# Mutating an antibody Fv against an ArsR/SmtB family regulator

Our target is a metalloregulator ArsR/SmtB family transcription factor from the Bacillus cereus group.

Target sequence: MTTTKTISIETYEEKAEMLKLMGHPVRLKMLQGLINGPKNVSTIQSELDLPQSTISQHLGKLKSAKIVSSDRKGLEIFYQVRSADVKSLVDVLL

Starting heavy chain (HC) and light chain (LC), each numbered sequentially: VH: EVQLVQSGAEVKKPGESLKISCKGSGYSFTKHKVSWVRQMPGKGLEWMGFIRPSNSNINYAPSFQGQVTISADKSISTAYLQWSSLKASDTAMYYCARGGLNSLRGGLDSWGQGTLVTVSS VL: DIQMTQSPSSLSASVGDRVTITCRASQSIDSFLAWYQQKPGKAPKLLIYAADNLQSGVPSRFSGSGSGTDFTLTISSLQPEDFATYYCQQLFQYPWTFGQGTKVEIK

Modelled complex:
């Protein structure tokens, strides 16, 4: 954007919260894995080699901030990154 | 000028190994992902995967995982695609392509000339 | 995987015609879509990035539109050098899949 316009304070607050929640090594690694496509908890746990309770806590934080969403496929719940901003940041950084 | 120069055409037999190269110039090689794209004779384009040379992060398309190896040598600004045991079905044109700094938005903005790999008995 | 379906698979048109090629994604890809032109025996060339942005050096007769699942590449006045196969590619989710291609032939 070459044109300057006033961005609402709510927008700054929203983007700052997104960055704050991404700003954790486990969550960054988790997001990098989820960029590849939807994954269930057991796959995420296997890839990160962390306890399930730790994985669930981090997923909960990301989901409550709407950085990830979940979807039920049969008996399993899959998580995915739906935010275009998050995908772009992970692409630039990692 | 941004350039990607690929190694020359290869004629191989099934079971032989092969490593083809893609040398980048005119840009900061380590800042950009390098993708490999297959085009089988008379067919469309297939994204095989990428490498980010700065950190060696590699992502393979599922159908190519375990079938090829993507690597890079950042000291000579070169990416590689490698087979340990070629099959006749590997006969294709192989392109390397650079992603923009934000590759999701900028796409594959520079392409090599292609390397034709022919695998026949 | 996100499937990208192009229509038509091929078309014939005259110089000066308006040509429209569509690309449909199996799920929303926001605006993370690129269009490429490939001439016989040559590497693909990026035409459009982020659905509707013209790549530097590409003639203004090319344009892109769409978001979500439905995307269109338009050539406003077809020229003889536009004989090629055109591909869309989504870059929203790995693997970064291409459409099957649309071959444009001049009558």
């Amino acid at each position: 954007m070459t044109t300057t316009k006033t961005i609402s304070i709510e927008t700054y607050e929203e983007k700052a919260e997104m960055l704050k929640l991404m700003g954790h090594p486990v969550r960054l690694k988790m997001l990098q894995g989820l960029i590849n496509g939807p994954k269930n908890v057991s796959t995420i746990q296997s890839e990160l080699d962390l306890p399930q309770s730790t994985i669930s806590q981090h997923l909960g934080k990301l989901k409550s901030a709407k950085i990830v969403s979940s979807d039920r496929k049969g008996l399993e719940i899959f998580y995915q990154v739906r935010s275009a901003d998050v995908k772009s940041l992970v692409d630039v950084l990692l | 000028e941004v350039q990607l120069v690929q190694s020359g055409a290869e004629v191989k037999k099934p079971g032989e190994s092969l490593k083809i190269s893609c040398k980048g110039s005119g840009y900061s090689f380590t800042k950009h992902k390098v993708s490999w794209v297959r085009q089988m004779p008379g067919k469309g384009l297939e994204w095989m995967g990428f490498i980010r040379p700065s950190n060696s992060n590699i992502n393979y398309a599922p159908s190519f995982q375990g079938q090829v190896t993507i690597s890079a040598d950042k000291s000579i600004s070169t990416a590689y695609l490698q087979w340990s045991s070629l099959k006749a079905s590997d006969t294709a044109m192989y392109y390397c392509a650079r992603g923009g700094l934000n590759s999701l938005r900028g796409g594959l903005d520079s392409w090599g000339q292609g390397t034709l790999v022919t695998v026949s008995s | 995987d996100i499937q990208m379906t192009q229509s038509p698979s091929s078309l014939s048109a005259s110089v000066g015609d308006r040509v429209t090629i569509t690309c449909r994604a199996s799920q929303s890809i926001d605006s993370f879509l690129a269009w490429y032109q490939q001439k016989p025996g040559k590497a693909p060339k990026l035409l459009i990035y982020a659905a509707d942005n013209l790549q530097s050096g590409v003639p203004s007769r090319f344009s892109g539109s769409g978001s979500g699942t439905d995307f269109t590449l338009t050539i406003s006045s077809l020229q003889p050098e536009d004989f090629a196969t055109y591909y869309c590619q989504q870059l929203f989710q790995y693997p970064w899949t291409f459409g099957q291609g649309t071959k444009v032939e001049i009558k």

Every structure and binding outcome here is a computed prediction, and none has been measured.

## LC F92W

We begin in CDR-L3 with LC F92W, which is predicted to make the antibody bind better. The starting design has no reliable placement on the target, so we have no old contacts to compare. The tryptophan rests against target A84 and K87, and its backbone hydrogen bonds to K87. Its broad ring plausibly covers the alanine and the lysine's hydrocarbon stem better than phenylalanine can. This variant becomes the running best.

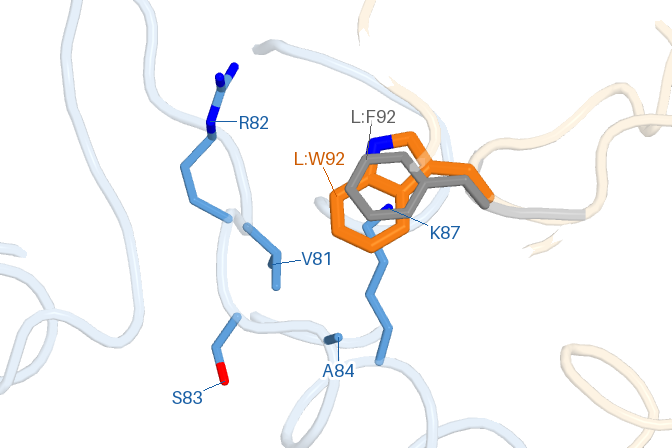
LC F92W is shown with the old side chain in gray, the new one in orange, and target residues including R82, A84 and K87 in blue. Throughout, dashed lines are the polar contacts of just the one model drawn; a bond that most other predictions lack is treated as absent in the text.

## HC R52S/S103D

With HC R52S/S103D present, the modelled hold on the target loosens sharply. In CDR-H2, HC R52 hydrogen bonds to the backbone of target D91, V92 and L94, while HC S103 in CDR-H3 bonds to D91. The variant has no dependable pose. Serine may be too short to replace arginine, and aspartate may repel target D91, but we cannot separate these effects. We keep neither.

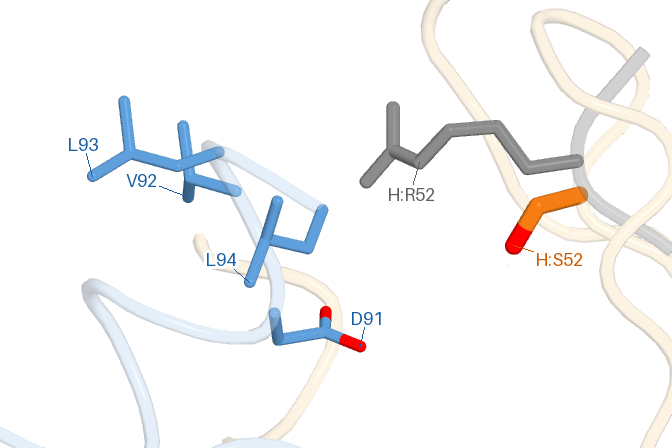
HC R52S is shown beside target D91, V92, L93 and L94.

## LC Y94S

Predicted binding after LC Y94S is about the same. The tyrosine in CDR-L3 lies against target I35 and N36. Serine keeps the N36 contact and adds a backbone-to-backbone hydrogen bond there, but gives up I35. Elsewhere, HC R52 loses its bond to target V92, and HC N59 its bond to target N36. Gains and losses may cancel, and the running best keeps its tyrosine.

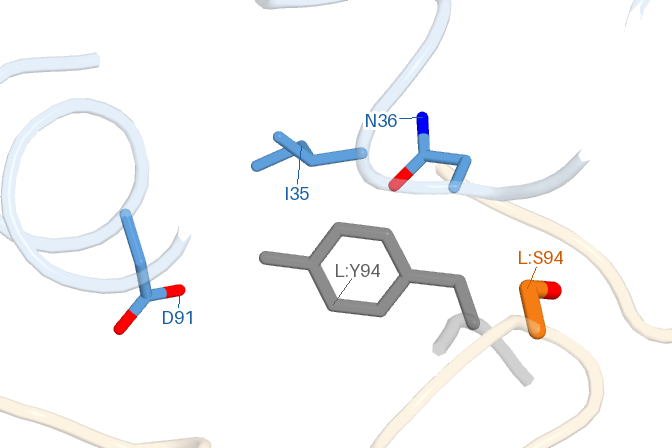
LC Y94S is shown with target I35, N36 and D91.

## HC N55D

In the HC N55D variant, the computed interaction is greatly weakened. This CDR-H2 asparagine only grazes target L93 and L94, yet with aspartate the antibody has no clear placement. Such light contact hardly explains the loss. Charge might: those leucines end the target chain just past a helix, where exposed carbonyls and the terminal carboxylate would disfavor an acid. We discard the mutation.

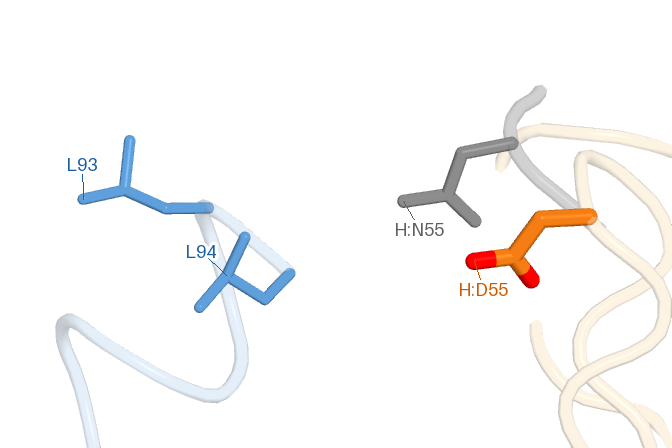
HC N55D is shown next to target L93 and L94.

## HC N102Y

As for binding, the HC N102Y variant is predicted to be badly impaired. The asparagine in CDR-H3 sits against target V92, and with tyrosine no convincing complex emerges. An aromatic ring might seem a good partner for valine, but there may be no room for one here. Asparagine stays.

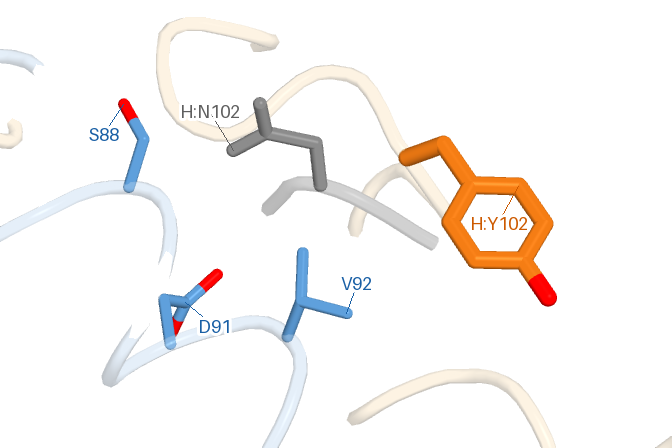
HC N102Y is shown with target S88, D91 and V92.

## HC L104T and LC W92E

The expected effect of HC L104T with LC W92E is much weaker binding. HC L104 lies against target K87 and D91, and LC W92 covers target A84 and K87. With both replaced, the pose becomes uncertain. Glutamate could in principle pair with the lysine, but the result suggests that nonpolar cover matters more here. We cannot apportion the loss, and both mutations are dropped.

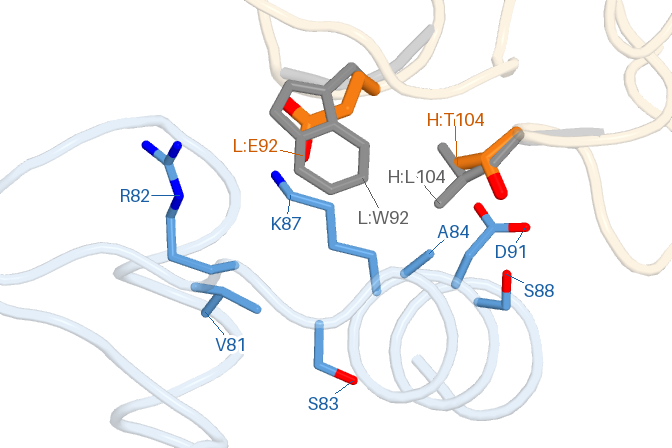
LC W92E and HC L104T are laid onto the earlier design's pose, near target A84, K87 and D91.

## HC L101I and LC W92Y

Together, HC L101I and LC W92Y make the antibody a worse predicted binder. At HC 101, either side chain merely brushes target D91 and V92. Tyrosine at LC 92 keeps the packing and backbone bond with target K87 but loses A84, and LC Q93 comes away from target G37. The contacts point toward the smaller ring as the cause, though this variant does not isolate it. The running best stands.

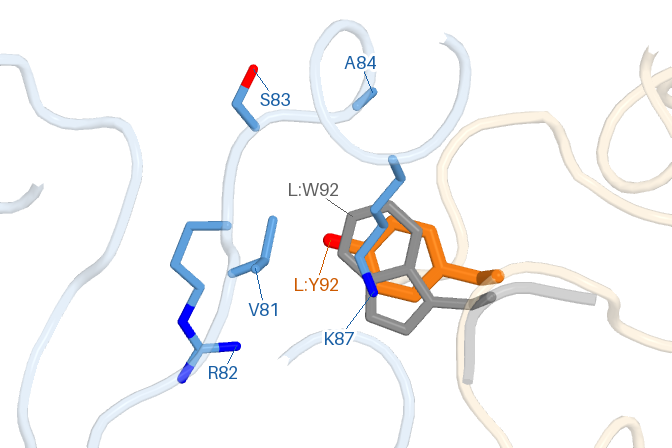
LC W92Y is shown against target residues including A84 and K87.

## HC N57R and LC W92Y

With HC N57R and LC W92Y in place, the predicted grip loosens greatly. HC N57 in CDR-H2 hydrogen bonds to the backbone of target L94, and LC W92 covers target A84 and K87; the variant has no trustworthy pose. Since LC Y92 retains a pose in the previous variant, we might suspect that the long arginine adds trouble of its own. Neither is kept.

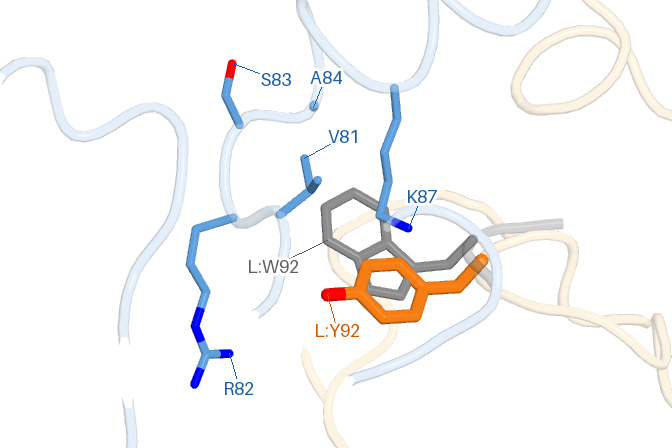
LC W92Y is shown with target V81 through A84 and K87.

## HC R52K/S103T

Computed binding after HC R52K/S103T is stronger. Like the arginine, lysine bonds to the backbone of target V92 and leans on L94, but it gives up the bonds to D91 and L94. Threonine keeps its backbone bond to target D91 and loses the one serine makes through its side chain. The contacts therefore do not explain the gain. We carry both mutations forward.

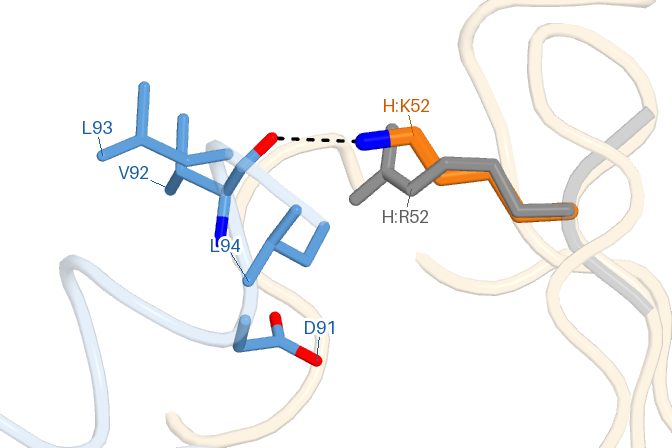
HC R52K is shown beside target D91 through L94.

## HC L104M and LC Y94N

In the variant with HC L104M and LC Y94N, the modelled interaction is strengthened. Methionine preserves leucine's packing against target K87 and D91, and its backbone gains a bond to D91. LC N94 gives up target I35 but stays against N36, adding a backbone-to-backbone bond. HC N102 also meets target S88, and LC F32 meets target K87. Perhaps the pair lets the loops settle closer. Both join the running best.

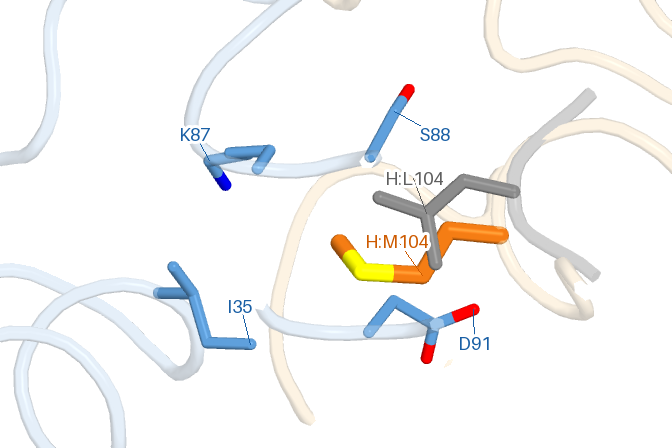
HC L104M is shown among target I35, K87, S88 and D91.

## LC D30P/F32L

In terms of predicted binding, LC D30P/F32L is severely impaired. In CDR-L1, LC D30 only skims target A84, while LC F32 presses against A84 and K87. The variant cannot be placed with confidence. Proline could distort the loop, leucine could be a poor substitute for the flat ring, or both. We leave the loop as it is.

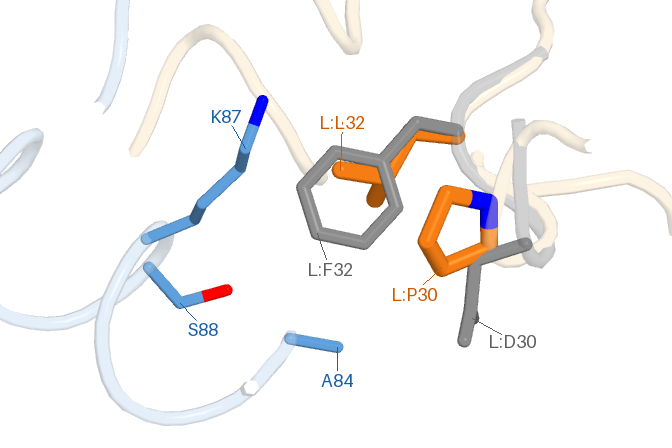
LC D30P/F32L is laid onto the earlier design's pose, with target A84, K87 and S88.

## LC F32Y

The predicted effect of LC F32Y is that binding gets much weaker. Tyrosine stays against target A84 and hydrogen bonds to its backbone and to S88, but loses phenylalanine's packing on K87. HC K33 also gains a bond to the backbone of target L94. The new bonds may not repay the cost of taking a hydroxyl out of water and fitting it in. Phenylalanine stays.

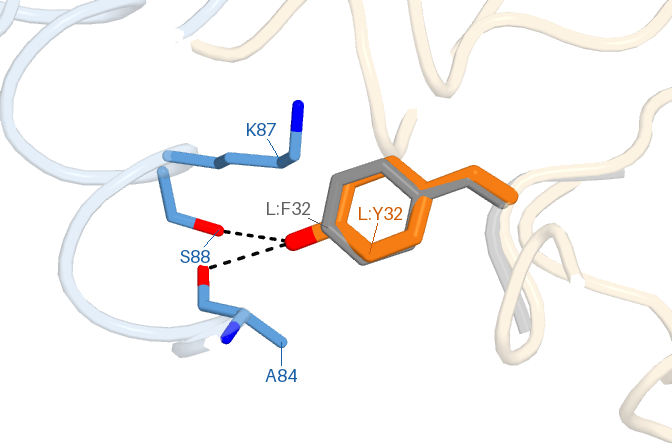
LC F32Y is shown with target A84, K87 and S88.

## HC N55I/N59L

HC N55I/N59L makes the antibody bind better in the prediction. Both CDR-H2 asparagines are marginal contacts, HC N55 near target L93 and L94, and HC N59 near target N36. Now the isoleucine rests on L94 and the leucine on N36. Nonpolar side chains seem to turn glancing contacts into useful packing, although we cannot credit either alone. This is our new running best.

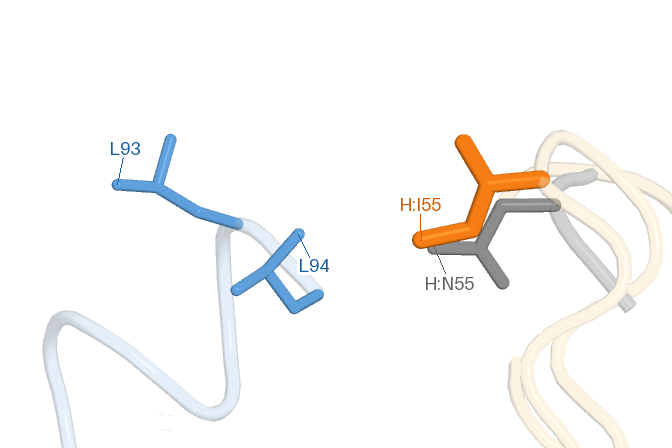
HC N55I is shown beside target L93 and L94.

## LC F32Y alongside HC I55 and L59

When LC F32Y is added to this running best, the modelled hold loosens. Tyrosine again bonds to target S88, but here it keeps K87 and loses A84. Phenylalanine touches both, which suggests that the hydroxyl pulls the ring out of its preferred position. We do not keep it.

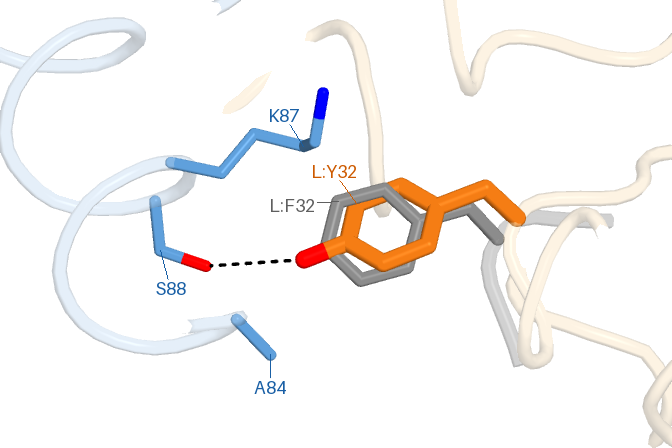
LC F32Y is shown near target A84, K87 and S88.

## HC I55V and LC Q93N

Binding after HC I55V and LC Q93N is predicted to be stronger. Valine maintains isoleucine's contact with target L94. In CDR-L3, glutamine lies against target G37, whereas the shorter asparagine also meets N36 and hydrogen bonds to K87. Bridging these two parts of the target may help, but the mutations are not tested apart. Both go forward.

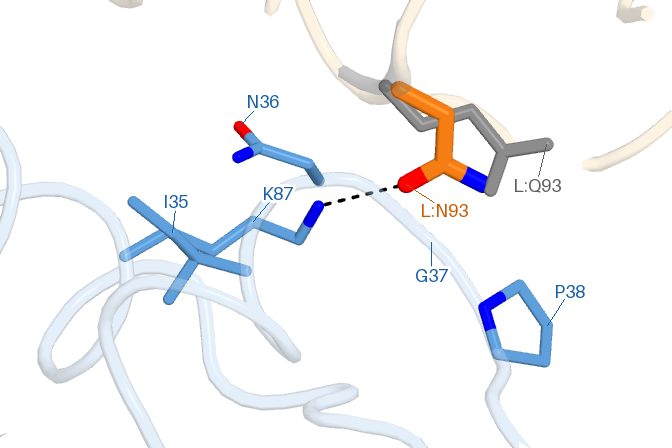
LC Q93N is shown with target I35 through P38 and K87.

## HC K33H/N102Q

In the HC K33H/N102Q variant, the predicted interaction is weakened. HC K33 in CDR-H1 forms a salt bridge with target D91 and bonds to its backbone; histidine, shorter and mostly neutral, makes no lasting contact. HC N102 bonds to target S88 and nestles against S88 and V92, while glutamine only grazes D91. HC K52 gains a bond to the target D91 backbone, apparently too little to compensate. We drop both mutations.

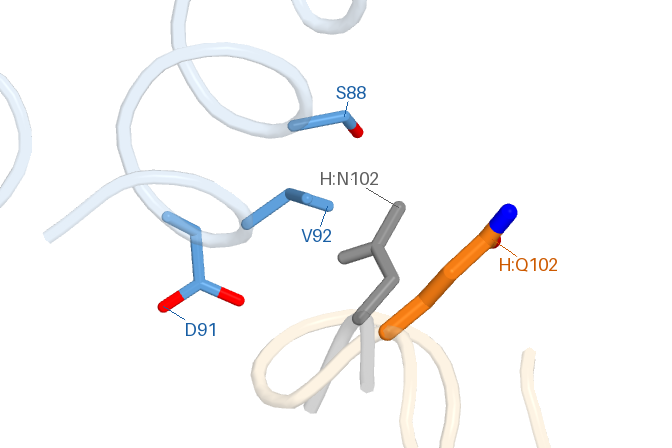
HC N102Q is shown with target S88, D91 and V92.

## HC L101E and LC F32Y

For binding, the variant with HC L101E and LC F32Y is computed to be heavily impaired. Glutamate, like leucine, scarcely reaches target D91 and V92, though it may repel the aspartate. Tyrosine touches target A84 and bonds to its backbone and to S88, but loses K87, while LC W92 loses target A84. The disturbed packing resembles that of LC F32Y alone. Neither mutation is kept.

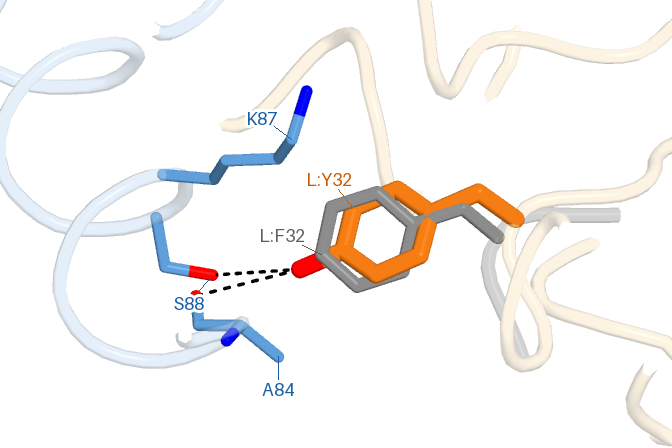
LC F32Y is shown beside target A84, K87 and S88.

## HC R52K/N55V/N59L/S103T/L104M and LC F92W/Q93N/Y94N

These mutations make up our best design overall. It has a confidently modelled interface and is predicted to bind far better than the start.

Its sequences are: VH: EVQLVQSGAEVKKPGESLKISCKGSGYSFTKHKVSWVRQMPGKGLEWMGFIKPSVSNILYAPSFQGQVTISADKSISTAYLQWSSLKASDTAMYYCARGGLNTMRGGLDSWGQGTLVTVSS VL: DIQMTQSPSSLSASVGDRVTITCRASQSIDSFLAWYQQKPGKAPKLLIYAADNLQSGVPSRFSGSGSGTDFTLTISSLQPEDFATYYCQQLWNNPWTFGQGTKVEIK

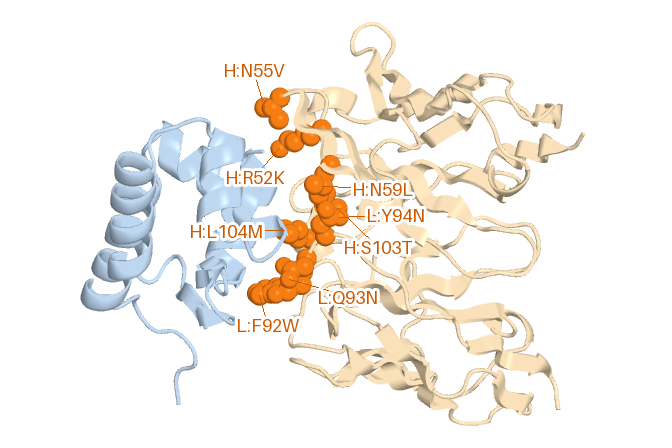
The whole complex is shown with the target in pale blue, the antibody in pale orange, and side chains that differ from the start as orange spheres.

So what does this target want? At its chain end, the predictions favor positive charge and hydrogen bond donors: HC K33 pairs with target D91, while HC K52 and N57 bond to the backbone of target V92 and L94. A compact nonpolar residue at HC 55 covers that leucine.

Along the target helix, they favor LC W92 and F32 over target A84 and K87, a small amide at HC 102 against target S88 and V92, and backbone bonds from HC T103 and M104 to target D91. Around target N36 and G37, they favor short polar residues at LC 93 and 94, with leucine at HC 59. Several of these preferences rest on paired mutations.

The predictions disfavor an acid at HC 55, extra bulk at HC 102, smaller residues at LC 92 and tyrosine at LC 32. On this surface, they suggest preserving close packing before reaching for extra hydrogen bonds.